A nanobody against an Rrf2 family transcriptional regulator

The target was an Rrf2 family transcriptional regulator from Armatimonadota, possibly a single domain of it: MISSRGKYATRALLHLAQREGQAPVSIQEISERQVIPLKFLEQILLTLKQAGFVTSRKGPGGGYQLAKSATKISLGEVVRVFEGPLALVSCASVTRFGECGCPHPEVCGLREVWIEARHALAQVLDLTTFADIVQRQSHLEAGHHAIHDFSI

The starting nanobody was: QVQLQESGGGLVQAGGSLRLSCAASGNTSSISIMGWYRQAPGKEREFVAGIAWLGYTKYADSVKGRFTISRDNAKNTVYLQMNSLKPEDTAVYYCAVASEGVNIFNSDLPYWGQGTQVTVSS

This is the structural model for those sequences.
Amino acid sequence: MISSRGKYATRALLHLAQREGQAPVSIQEISERQVIPLKFLEQILLTLKQAGFVTSRKGPGGGYQLAKSATKISLGEVVRVFEGPLALVSCASVTRFGECGCPHPEVCGLREVWIEARHALAQVLDLTTFADIVQRQSHLEAGHHAIHDFSI
Amino acid sequence: QVQLQESGGGLVQAGGSLRLSCAASGNTSSISIMGWYRQAPGKEREFVAGIAWLGYTKYADSVKGRFTISRDNAKNTVYLQMNSLKPEDTAVYYCAVASEGVNIFNSDLPYWGQGTQVTVSS
């Protein structure tokens, strides 16, 4: 299950993506509009800035904004920053491979299934941009009264 | 290392169709996503379409409904069927591949094919 930190990070970025092209967004606005505790949001925005997804500006009219176009920020790369590898077990991980303790790792049917599950998750996350998510949310809002979080 | 070979470009009238293909060879075991990019004269290379190992696809808005990406995992080959071509589709089309976690929406991927010219006359 994705952590609260990961959920808050994706909500904060979505808010900034919706405001793309406008003045920088205050941390107070993000906290209030996305219902994110301010203390967690401070840490999340620092991590997003260090990872190159947001920039900050101090002073009057300051705040946060995307560091690059929402069309160039994938959901998968943000999730990996906060949650680490997408693999359910270490022996199926691309980025943090660990040896499986299985009796016969070279013919492990379970590992093959775990690798397939990682592929399924990665393809959705890595081909979805924050621009795509903004578009999906706008479409849902226009169609009906559906307001949904970004839970996977 | 991965080697990429594009083919299928050419000259076509507006409204026509072309099918591009790109075969990957060499160390292909880490390929997760295969994609097509294009570069018109004087413009930056842009993402056109991508397809993941299990068939999930992403298209640039400018080509949705007209272009279809597909892949043959056994042959490590990706295809781009381009229908209803317009003069603004004129560009050099590049194939690229990415391992998992690589941001495919950037124009600076590590491996590109040599490109194939597509020219759409009005």

The site was mostly helical, taking in the target's E77, R80 and much of R118 to R136, with loop residues around K72 and T129. The nanobody's CDR1 touched the target's L127, CDR2 ran from H119 to D132, and CDR3 reached K72, E77, R80 and R118. Numbering is sequential along each chain, with no antibody scheme. All structures and binding effects here were computed, and none was tested by experiment. Each step made replacements in the nanobody and was compared with the parent, the best design up to then.

1. W53D, in CDR2, was favored by the calculation. Tryptophan had only rested against the target's H119, whereas aspartate kept that contact and hydrogen-bonded to H119 and Q123. A small acceptor apparently suited these polar side chains, even though the binder's Y56 and E100 gave up some contacts. D53 was carried forward.

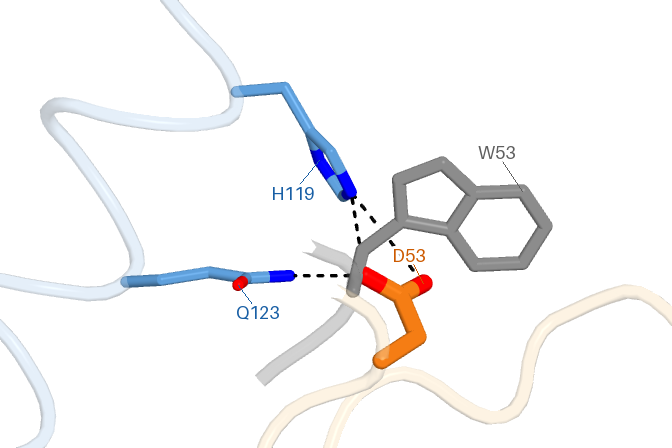
W53D beside the target's H119 and Q123, with the old side chain gray, the new one orange and target residues blue. Throughout, dashed lines are the polar contacts of just the one model drawn; the text counts only contacts that most of the models share.

2. I33L in CDR1 and F105L in CDR3, made together, ranked far lower. In the parent, both residues lay against the target's L127, and the phenylalanine also covered K72, S74 and T129. The variant could not be placed reliably on the target. Leucine may have fitted this patch poorly, but neither replacement could be blamed individually, and both were dropped.

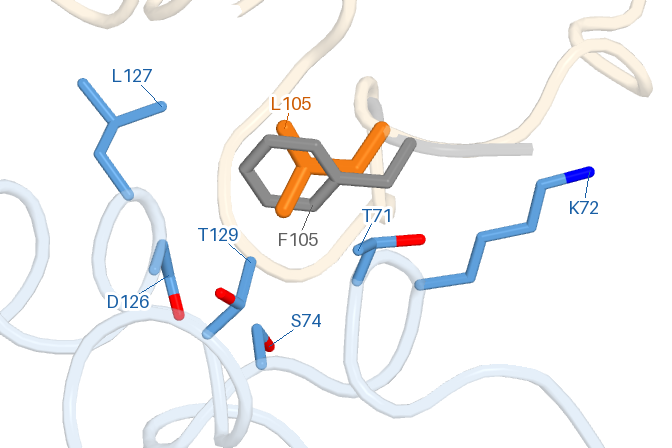
F105L with the target's T71, K72, S74, D126, L127 and T129.

3. With K58N, in CDR2, the nanobody was predicted to bind more tightly. Lysine had formed a salt bridge with the target's D132 and leaned on L127. The shorter asparagine hydrogen-bonded to D132 and the L127 backbone, while the binder's G101 gained a backbone hydrogen bond to D126. Well-placed neutral bonds seemed worth more here than a flexible charge pair. N58 joined the parent.

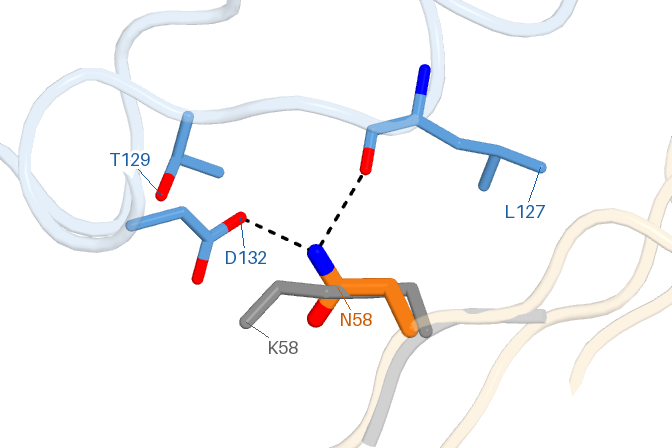
K58N with the target's L127, T129 and D132.

4. A52Y, also in CDR2, scored below the parent and was discarded. Alanine had touched just the target's Q123, while tyrosine spread over A122, Q123, D126 and L127 and hydrogen-bonded to D126. However, the binder's I33 left L127, and D53 lost its bond to Q123. The ring probably displaced useful neighbors.

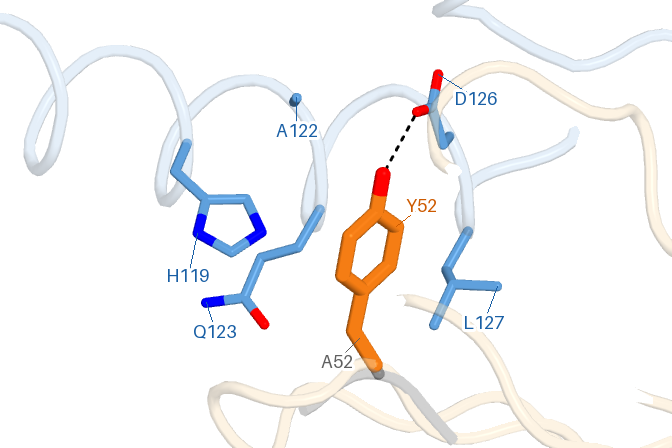
A52Y among the target's H119, A122, Q123, D126 and L127.

5. Y56L, further along CDR2, was predicted to be tolerated, ranking about level. Tyrosine had sat against the target's V124, and leucine met both V124 and Q123. The aromatic ring therefore looked dispensable, but with no gain the parent stayed.

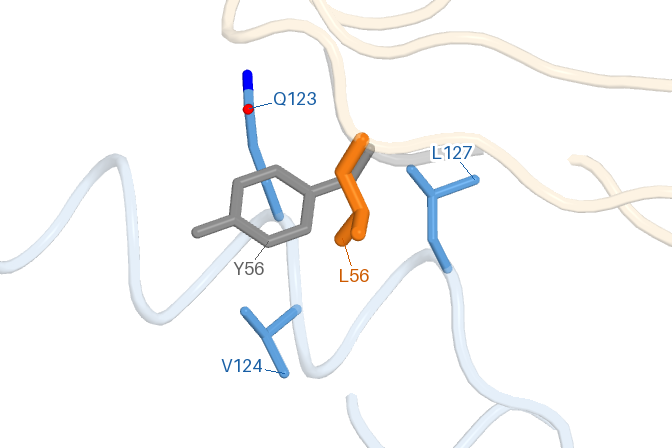
Y56L with the target's Q123, V124 and L127.

6. A52G and Y56R together ranked higher. Glycine merely grazed the target's Q123 and L127. Arginine kept tyrosine's contact with V124 and added L127, plausibly through its long aliphatic stem, despite lying near the target's positive R136. The binder's S32 and the D53 backbone gained hydrogen bonds to Q123, while L54 lost its own and I104 left L127. Neither replacement was tested alone, so the credit belonged to the pair, and both were kept.

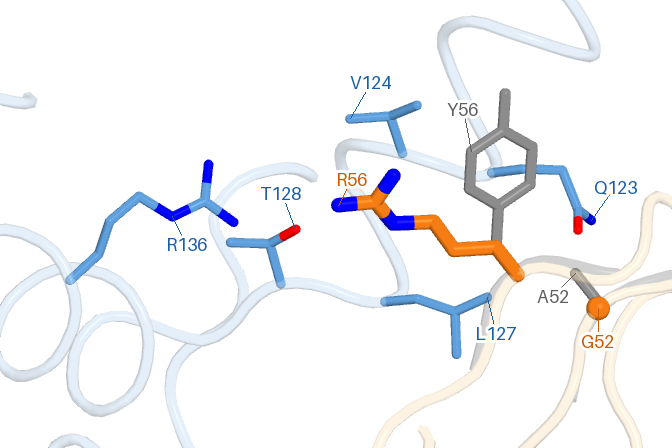
Y56R and A52G with the target's Q123, V124, L127, T128 and R136.

7. S32L, in CDR1, was disfavored by the calculation and not retained. Serine's hydrogen bond to the target's Q123 gave way to leucine packing against A122 and Q123. Although new contacts appeared elsewhere, the binder's D53 lost its bond to H119 and its backbone bond to Q123, suggesting that the larger side chain disturbed the polar network next door.

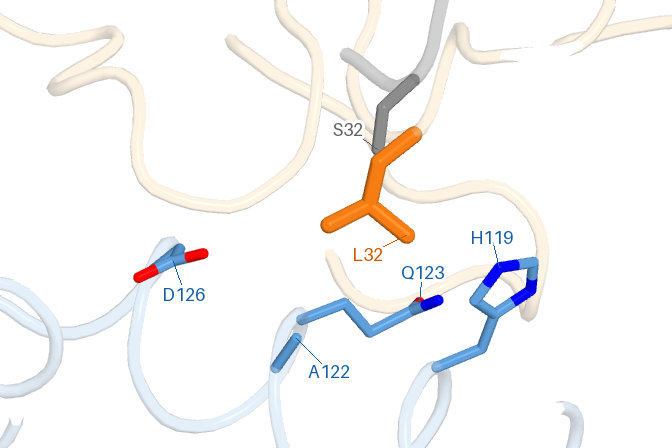
S32L with the target's H119, A122, Q123 and D126.

8. G101R, in CDR3, was predicted to bind more weakly. Glycine's backbone bond to the target's D126 disappeared, and arginine lay against T95 and the similarly charged R80. The binder's S32 also let go of Q123. Repulsion may have contributed, as may the loss of glycine's backbone freedom. The parent was unchanged.

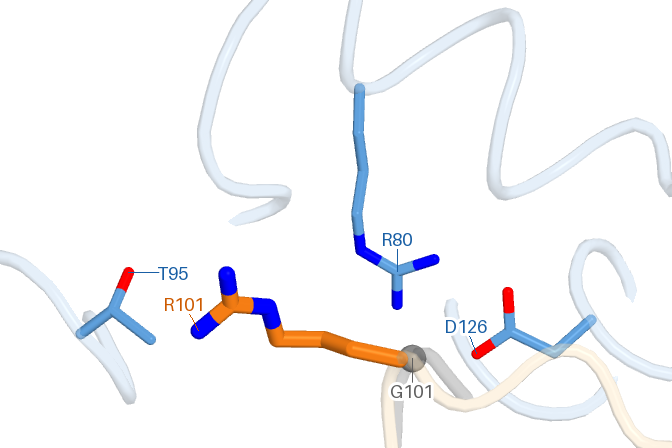
G101R with the target's R80, T95 and D126.

9. G50D, in CDR2, was predicted to be severely damaging and was rejected. Glycine had only brushed the target's L127, and the variant yielded no trustworthy binding arrangement. A likely reason was that a carboxylate had neither room nor a polar partner beside that leucine.

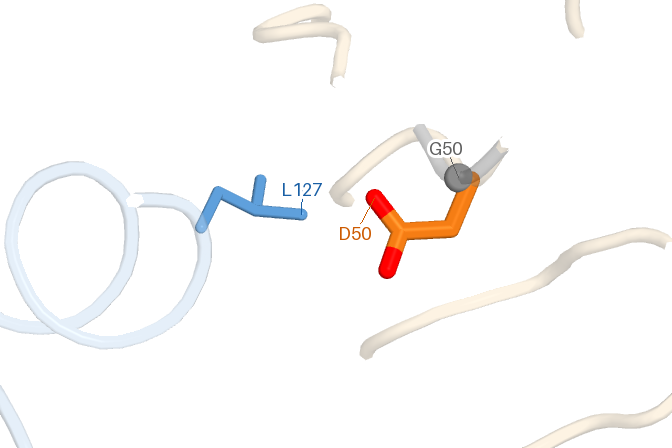
G50D laid onto the parent's pose, next to the target's L127.

10. G52N ranked lower, so glycine stayed. Where glycine had hardly reached the target, asparagine packed against Q123 and L127 and hydrogen-bonded to the Q123 backbone. The binder's I104 regained L127, but I33 lost it, L54 left H119, and the D53 backbone released Q123. As with tyrosine, filling this space seemed to cost the neighbors their contacts.

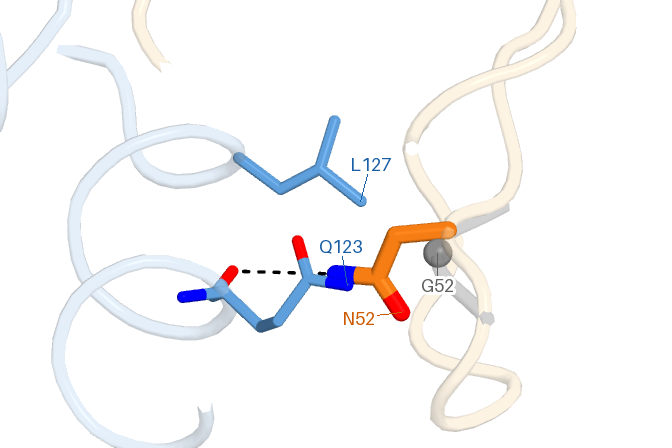
G52N with the target's Q123 and L127.

11. G52K scored far below the parent and was also set aside. Lysine filled the space over the target's A122, Q123 and L127 and formed a salt bridge with D126. Yet the binder's S32 and D53 backbone lost their bonds to Q123, L54 left A120, and E100 came near the like-charged D126. The salt bridge apparently could not pay for the crowding.

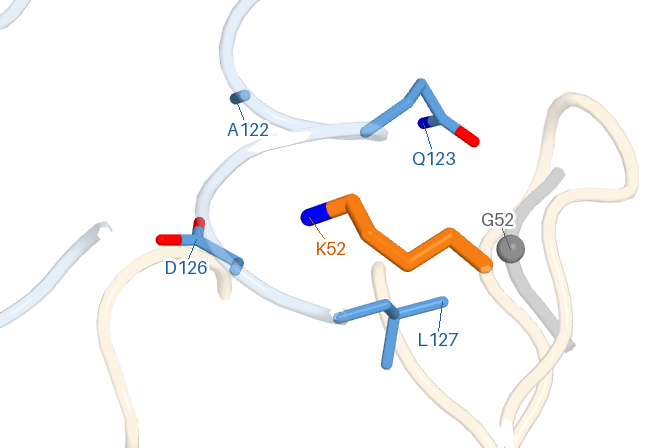
G52K with the target's A122, Q123, D126 and L127.

12. The calculation disfavored G101D, and it was not adopted. Aspartate formed a salt bridge with the target's R80, but the backbone bond to D126 was again absent. Since both charges had now fared worse than glycine, that bond, or the loop shape allowing it, probably mattered more than charge.

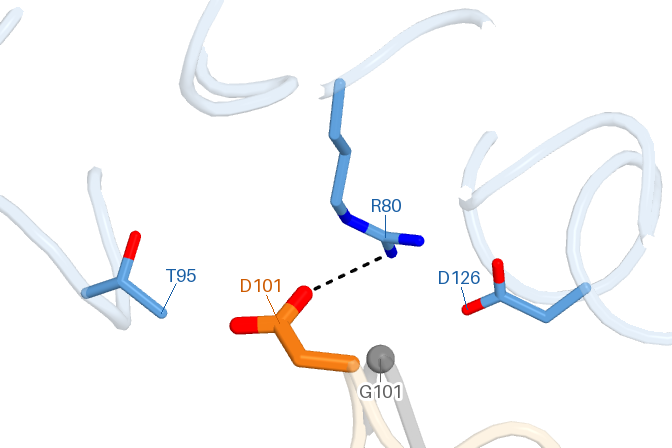
G101D with the target's R80, T95 and D126.

13. L54S, in CDR2, ranked about the same and left the parent in place. Leucine had covered the target's H119, A120 and Q123. Serine touched only Q123, but hydrogen-bonded to it through both side chain and backbone, while the binder's D53 settled against H119. Polar bonding seemed to offset the lost packing.

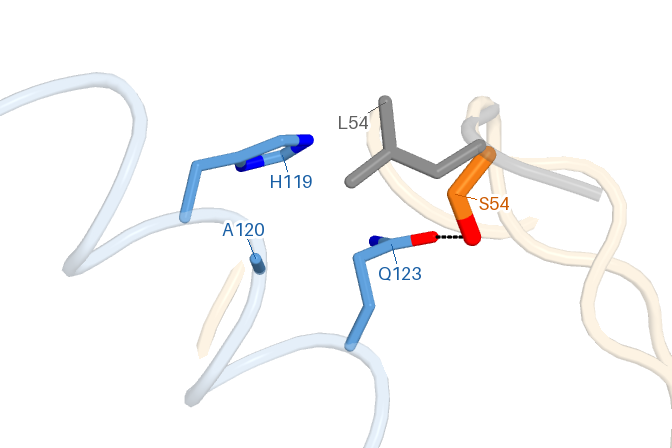
L54S with the target's H119, A120 and Q123.

14. S32T was predicted to be neutral and was not carried forward. Threonine gave up serine's hydrogen bond to the target's Q123 and rested on H119 instead. That bond thus appeared replaceable, which pointed to bulk or lost polarity as leucine's problem at this position.

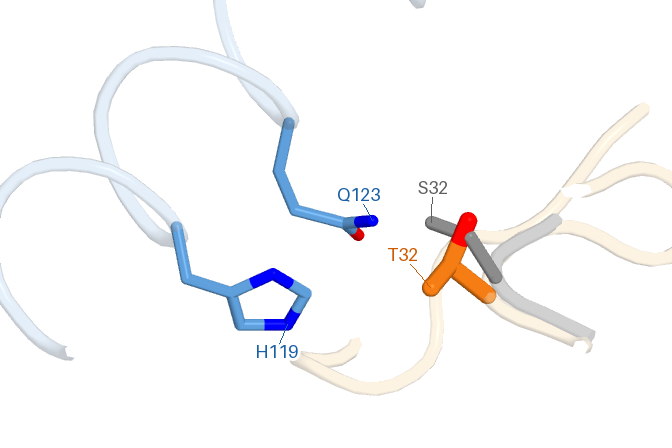
S32T with the target's H119 and Q123.

15. L54V scored below the parent and was dropped. Like serine, valine lost the target's H119 and A120 and made a backbone bond to Q123. Having neither leucine's reach nor serine's hydroxyl, it presumably could not make up the difference.

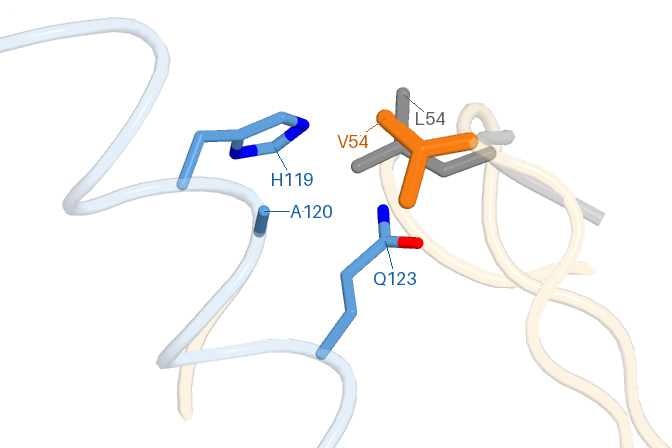
L54V with the target's H119, A120 and Q123.

16. G52S combined with N58R was predicted to bind much more weakly, and neither was kept. Serine added packing and a hydrogen bond at the target's Q123, while arginine traded asparagine's bonds to D132 and the L127 backbone for a salt bridge with D132. The binder's D53 backbone lost Q123, and its framework K64 lost a bond to the target's Q135. Both replacements ran against earlier trends, but their effects could not be separated.

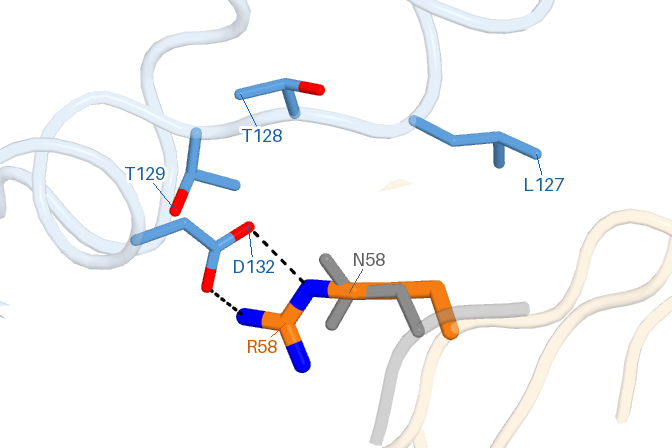
N58R with the target's L127, T128, T129 and D132.

The best design came from step 6 and carried A52G, W53D, Y56R and K58N. It ranked far higher than the start, with a moderately confident predicted interface: QVQLQESGGGLVQAGGSLRLSCAASGNTSSISIMGWYRQAPGKEREFVAGIGDLGRTNYADSVKGRFTISRDNAKNTVYLQMNSLKPEDTAVYYCAVASEGVNIFNSDLPYWGQGTQVTVSS

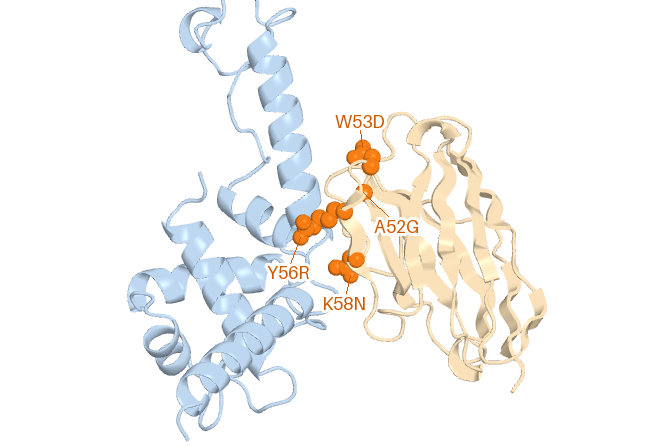
The final complex, with the target pale blue, the nanobody pale orange and side chains that differ from the start as orange spheres.

Overall, the predictions favored compact polar residues where the target offered hydrogen bonds: the binder's D53 at H119 and Q123, and N58 at D132 and the L127 backbone. The target's L127 was covered by I33, F105 and the long side chain of R56, which also met V124. Position 54 suited leucine or serine, and position 32 serine or threonine. In CDR3, E100 paired with the target's R80 and R118, and N103 bonded to E77 and the K72 backbone, though neither binder residue was varied.

The predictions also favored glycine at binder positions 50, 52 and 101. They argued against bulk at 32 and 52, charge at 50 and 101, valine at 54, and changing both I33 and F105 to leucine. On this surface, a new salt bridge or extra packing was not expected to help if it cost the hydrogen bonds already around it.